# Design review: an antibody Fv against a DUF2835 family protein

The target was a DUF2835 family protein from Halomonadaceae, possibly a single domain of it.

Target sequence: MAGESVIVDVVIHRDDWLRVYEGTAWRVWVRARDGRSVVFPARILQPWMEHEGVFGSFMIHYDGEGKFHSVEKIGDVPRDTPPSPIG

Starting Fv, numbered sequentially along each chain: VH: EVQLQQSGPELVKPGASVKMSCKASGYTFTSEDMHWVKQKPGQGLEWIGFILPKDGLSKYNEKFKGKATLTSDKSSSTAYMELSSLTSKDSAVYYCARWYPESPALDYWGQGTTLTVSS VL: DVLMTQTPLSLPVSLGDQASISCRSSQSLLNSLGNNLLEWYLQKPGQSPKLLIYKASNRFSGVPDRFSGSGSGTDFTLKISRVEAEDLGVYYCFQELNFRATFGGGTKLEIK

In silico complex, binder last:
């Protein structure tokens, strides 16, 4: 089976991102646009970290075994998107 | 067709633990979240939490942290809930329900497991 | 946590009547895509709950068209245009926004 991809809209404010910096196994919880629950290590979003945090719509690619392969930012997060749970 | 078959009724004494199961069939078990719900006799539904079978990760209603532990076994397509330090307040019917993302919603429910805790 | 308040707690009807059940949330249930993540479930006596409505207004497969859901944000309504005997039971609204789900308290639909 070919790998799958999902689109997630992520809002992580700076204060929450600083908690990522303090922990080694911190995860982001999001509902993908197709409704699936997606959990991934926050560190995969490090390249897009900005002063106020991480904000964007991302496409996450998985390989045929379901393991993380790559991530790319595909756009700005919709206005008024609620913060993504961290845990 | 999607089916969730729950383990049979349990009669236990206070202070014990119990582990109940929810066996899934008719879909890819690792693709969908599994939720657990409590219903005391004559009362409403109370959400306990869910597990992601793919990762083994779970989230809980704060009220059930320390009471409930959710696990799963991918090879048998079975979700488990363990309830610890049982009291009479834990006597209830417990449901598992599948989270289907295309809805999204809890579209299929197990038949329920009745737990009776009596002295 | 998001609080879900259903009214009424009990709704006595005659068969053939229209029934209307309200659900209010303490926070908006709109997600980033503009969908209201609210569901309605029916639990008939002695049975497991069954899904009726998802995304506030979409009927699940096999649900008769006499059931309709409406509302947005914090105020939601389930209507049954002509109550039949098989519709009797307890109705629950449910939200799952942000991975911390909540049921409403339930509304018992029963014969007068």
């Amino acid at each position: 089976m070919a790998g799958e991809s999902v689109i997630v809209d992520v809002v992580i404010h700076r204060d929450d991102w600083l908690r990522v910096y303090e922990g080694t196994a911190w995860r982001v919880w999001v509902r993908a646009r197709d409704g699936r629950s997606v959990v991934f290590p926050a560190r995969i979003l490090q390249p897009w970290m900005e002063h106020e945090g991480v904000f964007g719509s991302f496409m996450i690619h998985y390989d045929g075994e379901g393991k993380f392969h790559s991530v790319e930012k595909i756009g700005d997060v919709p206005r008024d998107t609620p913060p993504s749970p961290i845990g | 067709e999607v089916q969730l078959q729950q383990s049979g009724p349990e009669l236990v004494k206070p202070g014990a633990s119990v582990k109940m199961s929810c066996k899934a069939s008719g879909y890819t078990f690792t693709s969908e979240d599994m939720h657990w719900v409590k219903q005391k006799p004559g009362q409403g539904l109370e959400w306990i939490g869910f597990i992601l079978p793919k990762d083994g990760l779970s989230k809980y209603n704060e009220k059930f942290k320390g009471k409930a532990t959710l696990t799963s076994d991918k090879s048998s397509s079975t979700a488990y809930m363990e309830l610890s330090s049982l009291t009479s307040k834990d006597s209830a019917v417990y449901y598992c329900a599948r989270w289907y993302p295309e809805s999204p919603a809890l579209d299929y429910w197990g038949q329920g497991t009745t737990l009776t805790v009596s002295s | 946590d998001v609080l879900m308040t259903q009214t009424p707690l009990s709704l006595p009807v005659s068969l053939g009547d229209q029934a209307s059940i309200s659900c209010r949330s303490s926070q908006s249930l709109l997600n980033s895509l503009g969908n209201n993540l609210l569901e309605w479930y029916l639990q008939k006596p002695g049975q497991s709950p069954k899904l009726l409505i998802y995304k506030a207004s979409n009927r699940f497969s096999g649900v008769p068209d006499r059931f309709s859901g409406s509302g947005s944000g914090t105020d939601f309504t389930l209507k049954i245009s002509r109550v039949e005997a098989e519709d009797l039971g307890v109705y629950y609204c449910f939200q799952e926004l942000n991975f911390r789900a909540t049921f409403g308290g339930g509304t018992k639909l029963e014969i007068k």

All structures and binding changes described here were computed by a model, not measured.

## 1. Light Leu33 and Phe99

Glycine in place of light Leu33, with tyrosine in place of light Phe99, was predicted to impair binding severely. Leu33 had rested against target Arg33, and Phe99 against target Trp29, Val30, Arg31 and Ser37. Glycine removed a packing side chain, while tyrosine added a hydroxyl to a closely surrounded ring. Either could have been costly, but the variant gave no reliable pose. The starting design remained the incumbent.

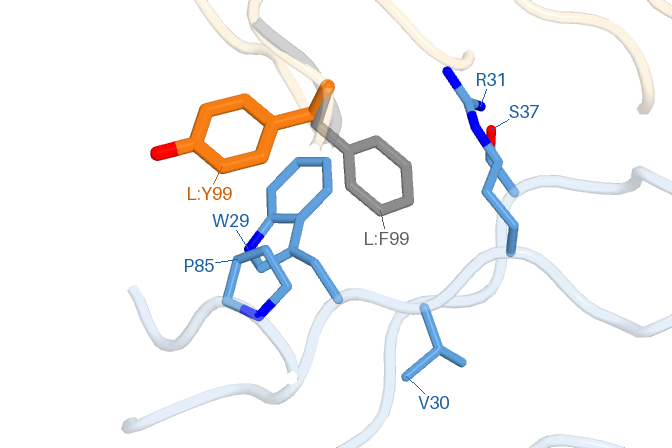
Tyrosine (orange) in place of light Phe99 (gray), overlaid on the earlier pose, with target Trp29, Val30, Arg31 and Ser37 in blue. These views use one predicted model apiece and draw its polar contacts as dashes; the discussion ignores those that don't recur across predictions.

## 2. Heavy Asp33 and Lys59

This step put tyrosine in place of heavy Asp33 and methionine in place of heavy Lys59, and was predicted to destabilize the complex greatly. Asp33 had formed a salt bridge with target Arg31 and a hydrogen bond to target Ser37, while Lys59 lay against target Trp29. The rejected variant could not be placed with confidence, though a bulky neutral ring seemed a poor match for the aspartate's polar partners.

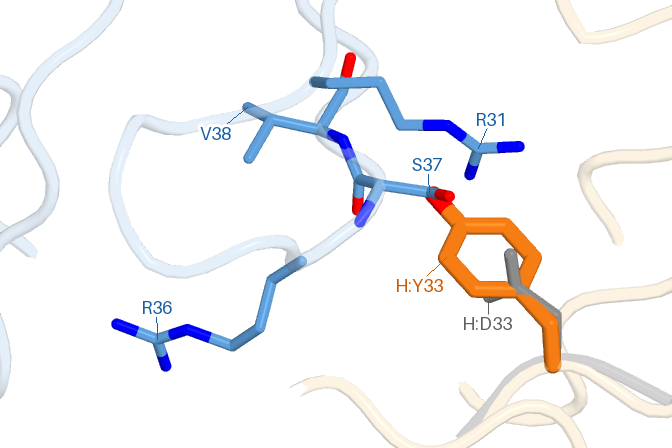
Tyrosine in place of heavy Asp33, overlaid on the earlier pose beside target Arg31, Arg36 and Ser37.

## 3. Heavy Lys59 and Trp99, light Glu96

Arginine in place of heavy Lys59, tyrosine in place of heavy Trp99 and threonine in place of light Glu96 were together predicted to impair binding, and were dropped. Lys59 had contacted target Trp29, Trp99 had packed against target Arg31, and Glu96 had grazed that same arginine. A smaller ring and the loss of a nearby acid may have left Arg31 less well accommodated, although the new contacts were uncertain.

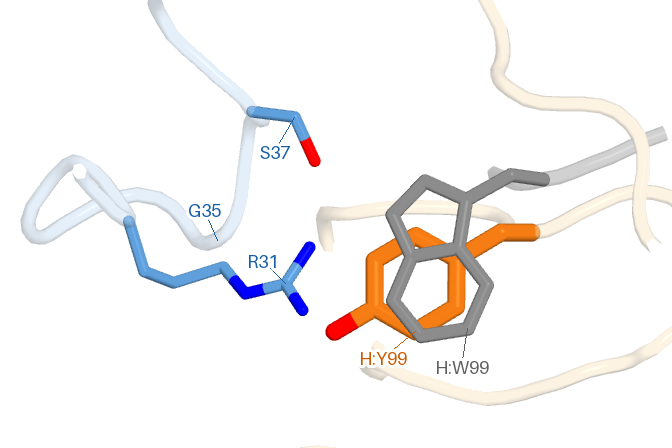
Tyrosine in place of heavy Trp99, with target Arg31, Gly35 and Ser37.

## 4. Heavy Leu57

Phenylalanine in place of heavy Leu57 was predicted to destabilize the complex severely, so the incumbent stood. Leucine had fitted against target Arg27, Trp29 and Val39. No dependable pose emerged for phenylalanine, but since both side chains are hydrophobic, the size and rigid shape of the ring were the likely problem.

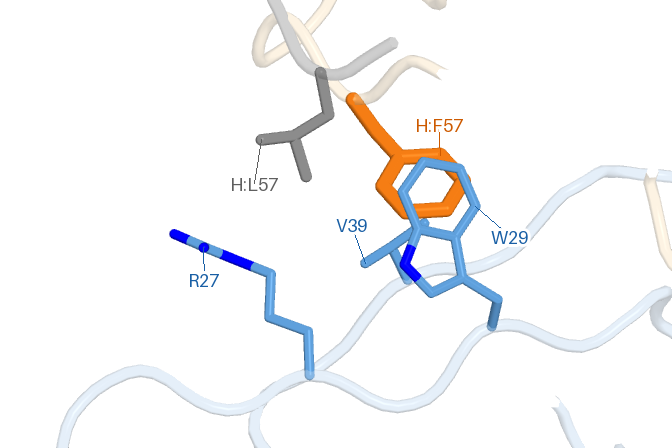
Phenylalanine in place of heavy Leu57, overlaid on the earlier pose near target Arg27, Trp29 and Val39.

## 5. Heavy Leu57 and Pro101

Glutamate in place of heavy Leu57 and arginine in place of heavy Pro101 were predicted to improve binding greatly, and this design became the incumbent. Glu57 still packed against target Arg27 and Val39 and added a salt bridge to Arg27, though it no longer leaned on target Trp29. Arg101, like the proline, lay against target Gly35 and Arg36, but brought a like charge close to the latter.

Elsewhere, heavy Asp33 lost its salt bridge, light Leu33 left target Arg33, and light Ser32 shifted from target Thr81 to Pro82. The new charge pair was a plausible benefit, but neither edit was tested alone, and these mixed changes did not fully explain so large a gain.

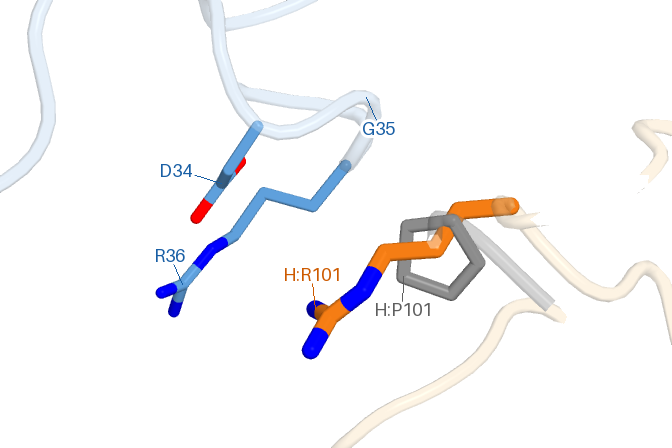
Arginine in place of heavy Pro101, with target Asp34, Gly35 and Arg36.

## 6. Heavy Leu52 and Glu57, light Asn98

Valine in place of heavy Leu52, leucine in place of heavy Glu57 and serine in place of light Asn98 were predicted to impair binding sharply. None was kept. Leu52 had spanned target Trp29, Ser37 and Val39, whereas Asn98 only brushed target Pro85. Shorter reach at position 52 and removal of the acid facing target Arg27 may both have mattered, but there was no trustworthy pose to show it.

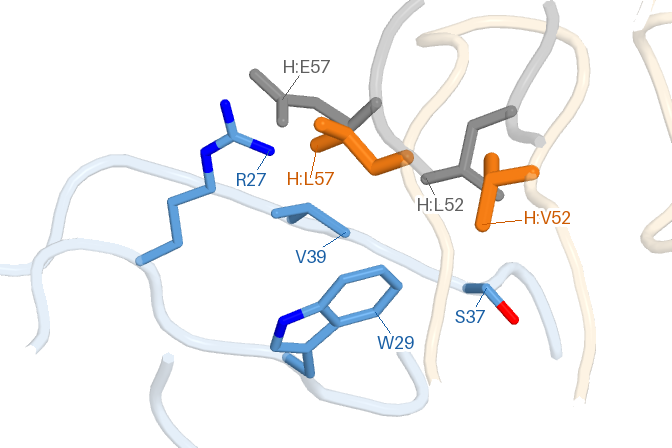
Leucine in place of heavy Glu57 and valine in place of heavy Leu52, with target Arg27, Trp29, Ser37 and Val39.

## 7. Heavy Asp55, light Ser32

Combining asparagine in place of heavy Asp55 with leucine in place of light Ser32 was predicted to destabilize the complex, leaving the incumbent unchanged. Position 55 stayed at the margin, near target Val39. Leu32 kept serine's contact with target Pro82 and also reached Asp9 and Thr81, while heavy Leu52 lost its packing against target Val39. Covering the acidic Asp9 with a nonpolar side chain may have cost more than the added packing returned.

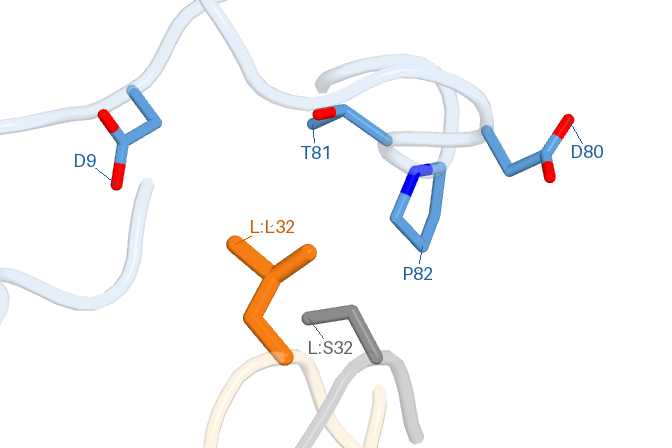
Leucine in place of light Ser32, with target Asp9, Asp80, Thr81 and Pro82.

## 8. Heavy Glu57, light Ser32

Aspartate in place of heavy Glu57 and lysine in place of light Ser32 were predicted to impair binding and were set aside. Asp57 retained the salt bridge to target Arg27 but no longer packed against it. Lys32 stayed against target Pro82 and gained a salt bridge to target Asp9. The shorter acid, or the cost of stripping water from lysine, may have outweighed that new pairing.

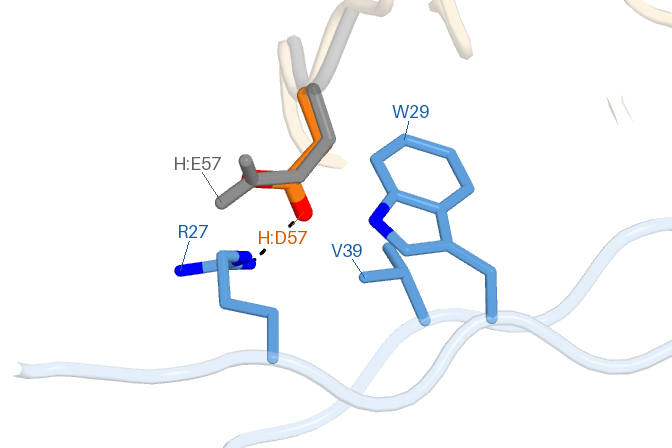
Aspartate in place of heavy Glu57, with target Arg27, Trp29 and Val39.

## 9. Heavy Pro104

Leucine in place of heavy Pro104 was predicted to stabilize the complex and was carried forward. The proline in this CDR-H3 position had made no consistent target contact, whereas leucine reached target Gly35. Glycine leaves its backbone accessible, which probably suited a longer nonpolar neighbour. Light Leu33 also regained target Arg33 and light Asn98 settled against target Pro85, although heavy Leu52 drew away from target Val39.

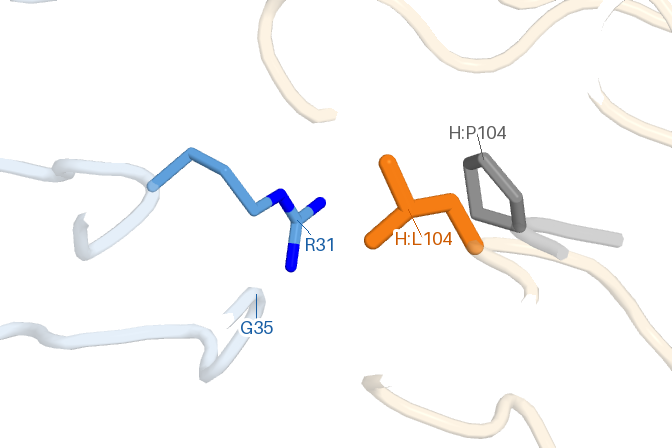
Leucine in place of heavy Pro104, with target Arg31 and Gly35.

## 10. Light Leu33

With glutamine in place of light Leu33, predicted binding was essentially unchanged, and the incumbent was retained. Packing against target Arg33 gave way to a hydrogen bond to its backbone, and light Asn98 lost its packing with target Pro85. The gains and losses apparently cancelled.

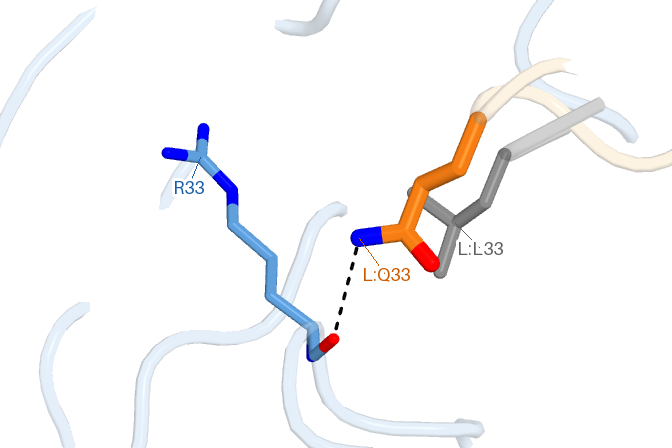
Glutamine in place of light Leu33, with target Arg33.

## 11. Heavy Leu52 and Glu57

Isoleucine in place of heavy Leu52 and leucine in place of heavy Glu57 were predicted to leave stability about the same, and were not adopted. Ile52 kept contact with target Ser37 but lost Trp29. Leu57 packed against target Arg27 and Val39 without a salt bridge. That bridge therefore looked dispensable here, a reason not to attribute steps 5 and 6 to position 57 alone.

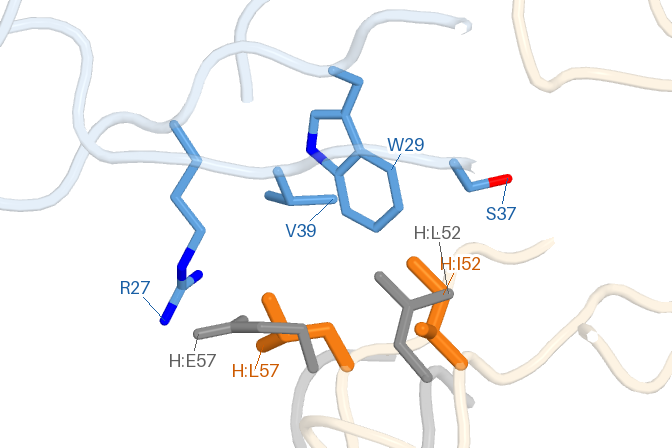
Leucine in place of heavy Glu57 and isoleucine in place of heavy Leu52, with target Arg27, Trp29, Ser37 and Val39.

## 12. Heavy Leu52, light Glu96

This step introduced glycine in place of heavy Leu52 and valine in place of light Glu96, a pair predicted to destabilize the complex greatly. In the incumbent, which stayed, Leu52 met target Trp29 and Ser37, and Glu96 by now formed a salt bridge with target Arg31. The variant's pose was unresolved, but glycine has no side chain to pack and valine no charge to pair, so both interactions were presumably lost.

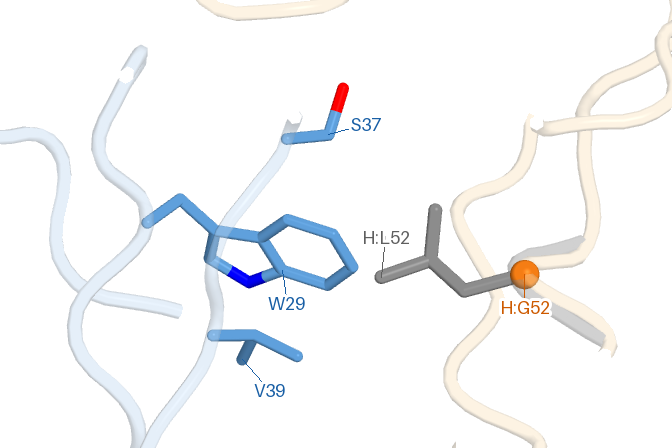
Glycine in place of heavy Leu52, overlaid on the earlier pose beside target Trp29, Ser37 and Val39.

## 13. Heavy Leu52 and Asp55, light Ser32

Phenylalanine in place of heavy Leu52, asparagine in place of heavy Asp55 and leucine in place of light Ser32 were predicted to impair binding severely and were discarded. Asp55 had skimmed target Val39, and Ser32 had lain against target Thr81 and Pro82. Those two edits had caused a smaller setback in step 7, suggesting that phenylalanine added crowding near target Trp29 and Ser37. With a different incumbent and no reliable pose, this remained tentative.

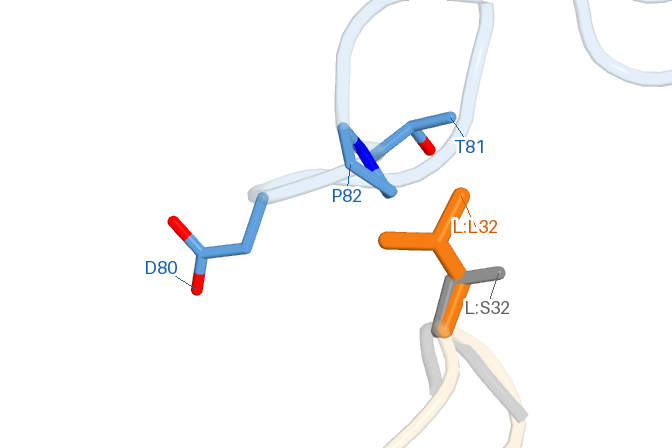
Leucine in place of light Ser32, overlaid on the earlier pose near target Asp80, Thr81 and Pro82.

## 14. Light Leu33, Glu96 and Asn98

On the light chain, glutamine in place of Leu33, aspartate in place of Glu96 and methionine in place of Asn98 were predicted to improve binding, giving a new incumbent. Gln33 both packed against target Arg33 and hydrogen-bonded to its backbone. Asp96 preserved the salt bridge to target Arg31 and added a backbone hydrogen bond to it. Met98 lay against target Pro82 and Pro83, where asparagine had met Pro85. Light Leu97 and Phe99 also gained contacts with target Pro82 and Pro85, respectively.

Flexible, nonpolar methionine plausibly suited the proline rings. Since Gln33 alone had been neutral, the gain probably required at least one of the CDR-L3 edits.

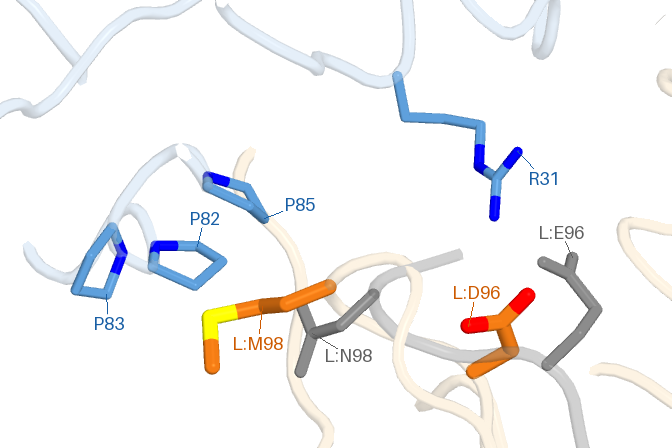
Methionine in place of light Asn98 and aspartate in place of light Glu96, with target Arg31, Pro82, Pro83 and Pro85.

## 15. Light Met98 and Phe99

Phenylalanine in place of light Met98 and tyrosine in place of light Phe99 were predicted to destabilize the complex greatly, and the incumbent held. Phe98 reached target Pro82 but lost Pro83. Tyr99 kept the old packing and added hydrogen bonds to target Ser37 and the backbone of Val30 and Arg31, so the contacts did not explain the size of the loss. Tyr99 had also featured in step 1, raising the possibility that burying its hydroxyl was costly, but it was never tested alone.

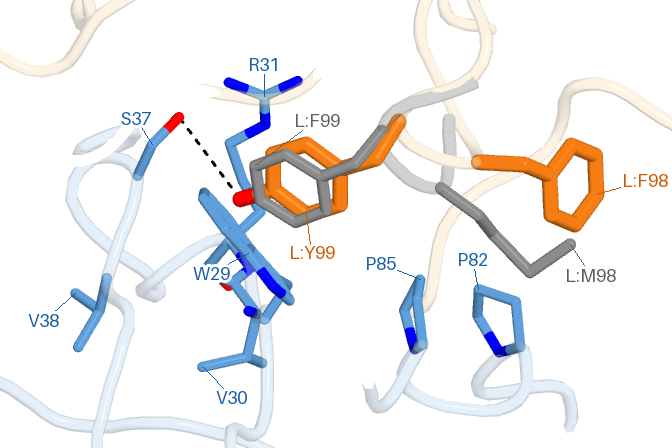
Tyrosine in place of light Phe99 and phenylalanine in place of light Met98, with target Trp29, Val30, Arg31, Ser37 and Pro82.

## The resulting design and what the predictions favored

The best design came from step 14 and was predicted to bind far better than the start. It carried heavy Glu57, Arg101 and Leu104, and light Gln33, Asp96 and Met98.

Final Fv: VH: EVQLQQSGPELVKPGASVKMSCKASGYTFTSEDMHWVKQKPGQGLEWIGFILPKDGESKYNEKFKGKATLTSDKSSSTAYMELSSLTSKDSAVYYCARWYRESLALDYWGQGTTLTVSS VL: DVLMTQTPLSLPVSLGDQASISCRSSQSLLNSQGNNLLEWYLQKPGQSPKLLIYKASNRFSGVPDRFSGSGSGTDFTLKISRVEAEDLGVYYCFQDLMFRATFGGGTKLEIK

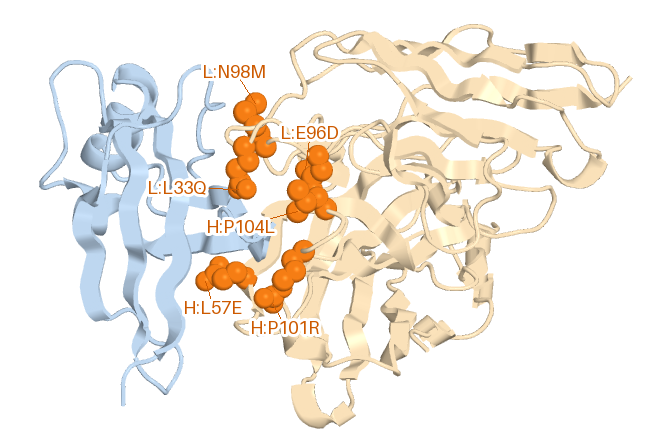
The whole final complex, with the target pale blue, the binder pale orange and side chains that differ from the start as orange spheres.

The predictions favored close packing around target Trp29 and Arg31. Heavy Phe50, Leu52, Glu57 and Lys59 surrounded the tryptophan, heavy Trp99 and an acid at light 96 engaged the arginine, and light Phe99 touched both. Small polar residues supplied hydrogen bonds, from heavy Asp33 to target Ser37 and from light Ser32 to target Asp9. Around this core, the favored design placed heavy Arg101 and Leu104 over target Gly35, light Gln33 against target Arg33, and a flexible nonpolar residue at light 98 against the target's prolines.

Medium-sized side chains fared best in CDR-H2: leucine or isoleucine at heavy 52, and glutamate or leucine at heavy 57. The clearest edit to avoid was phenylalanine at heavy 57. Combined edits also argued, less directly, against small or aromatic residues at heavy 52, tyrosine at heavy 33 or light 99, larger residues at light 32, and removing the acid at light 96.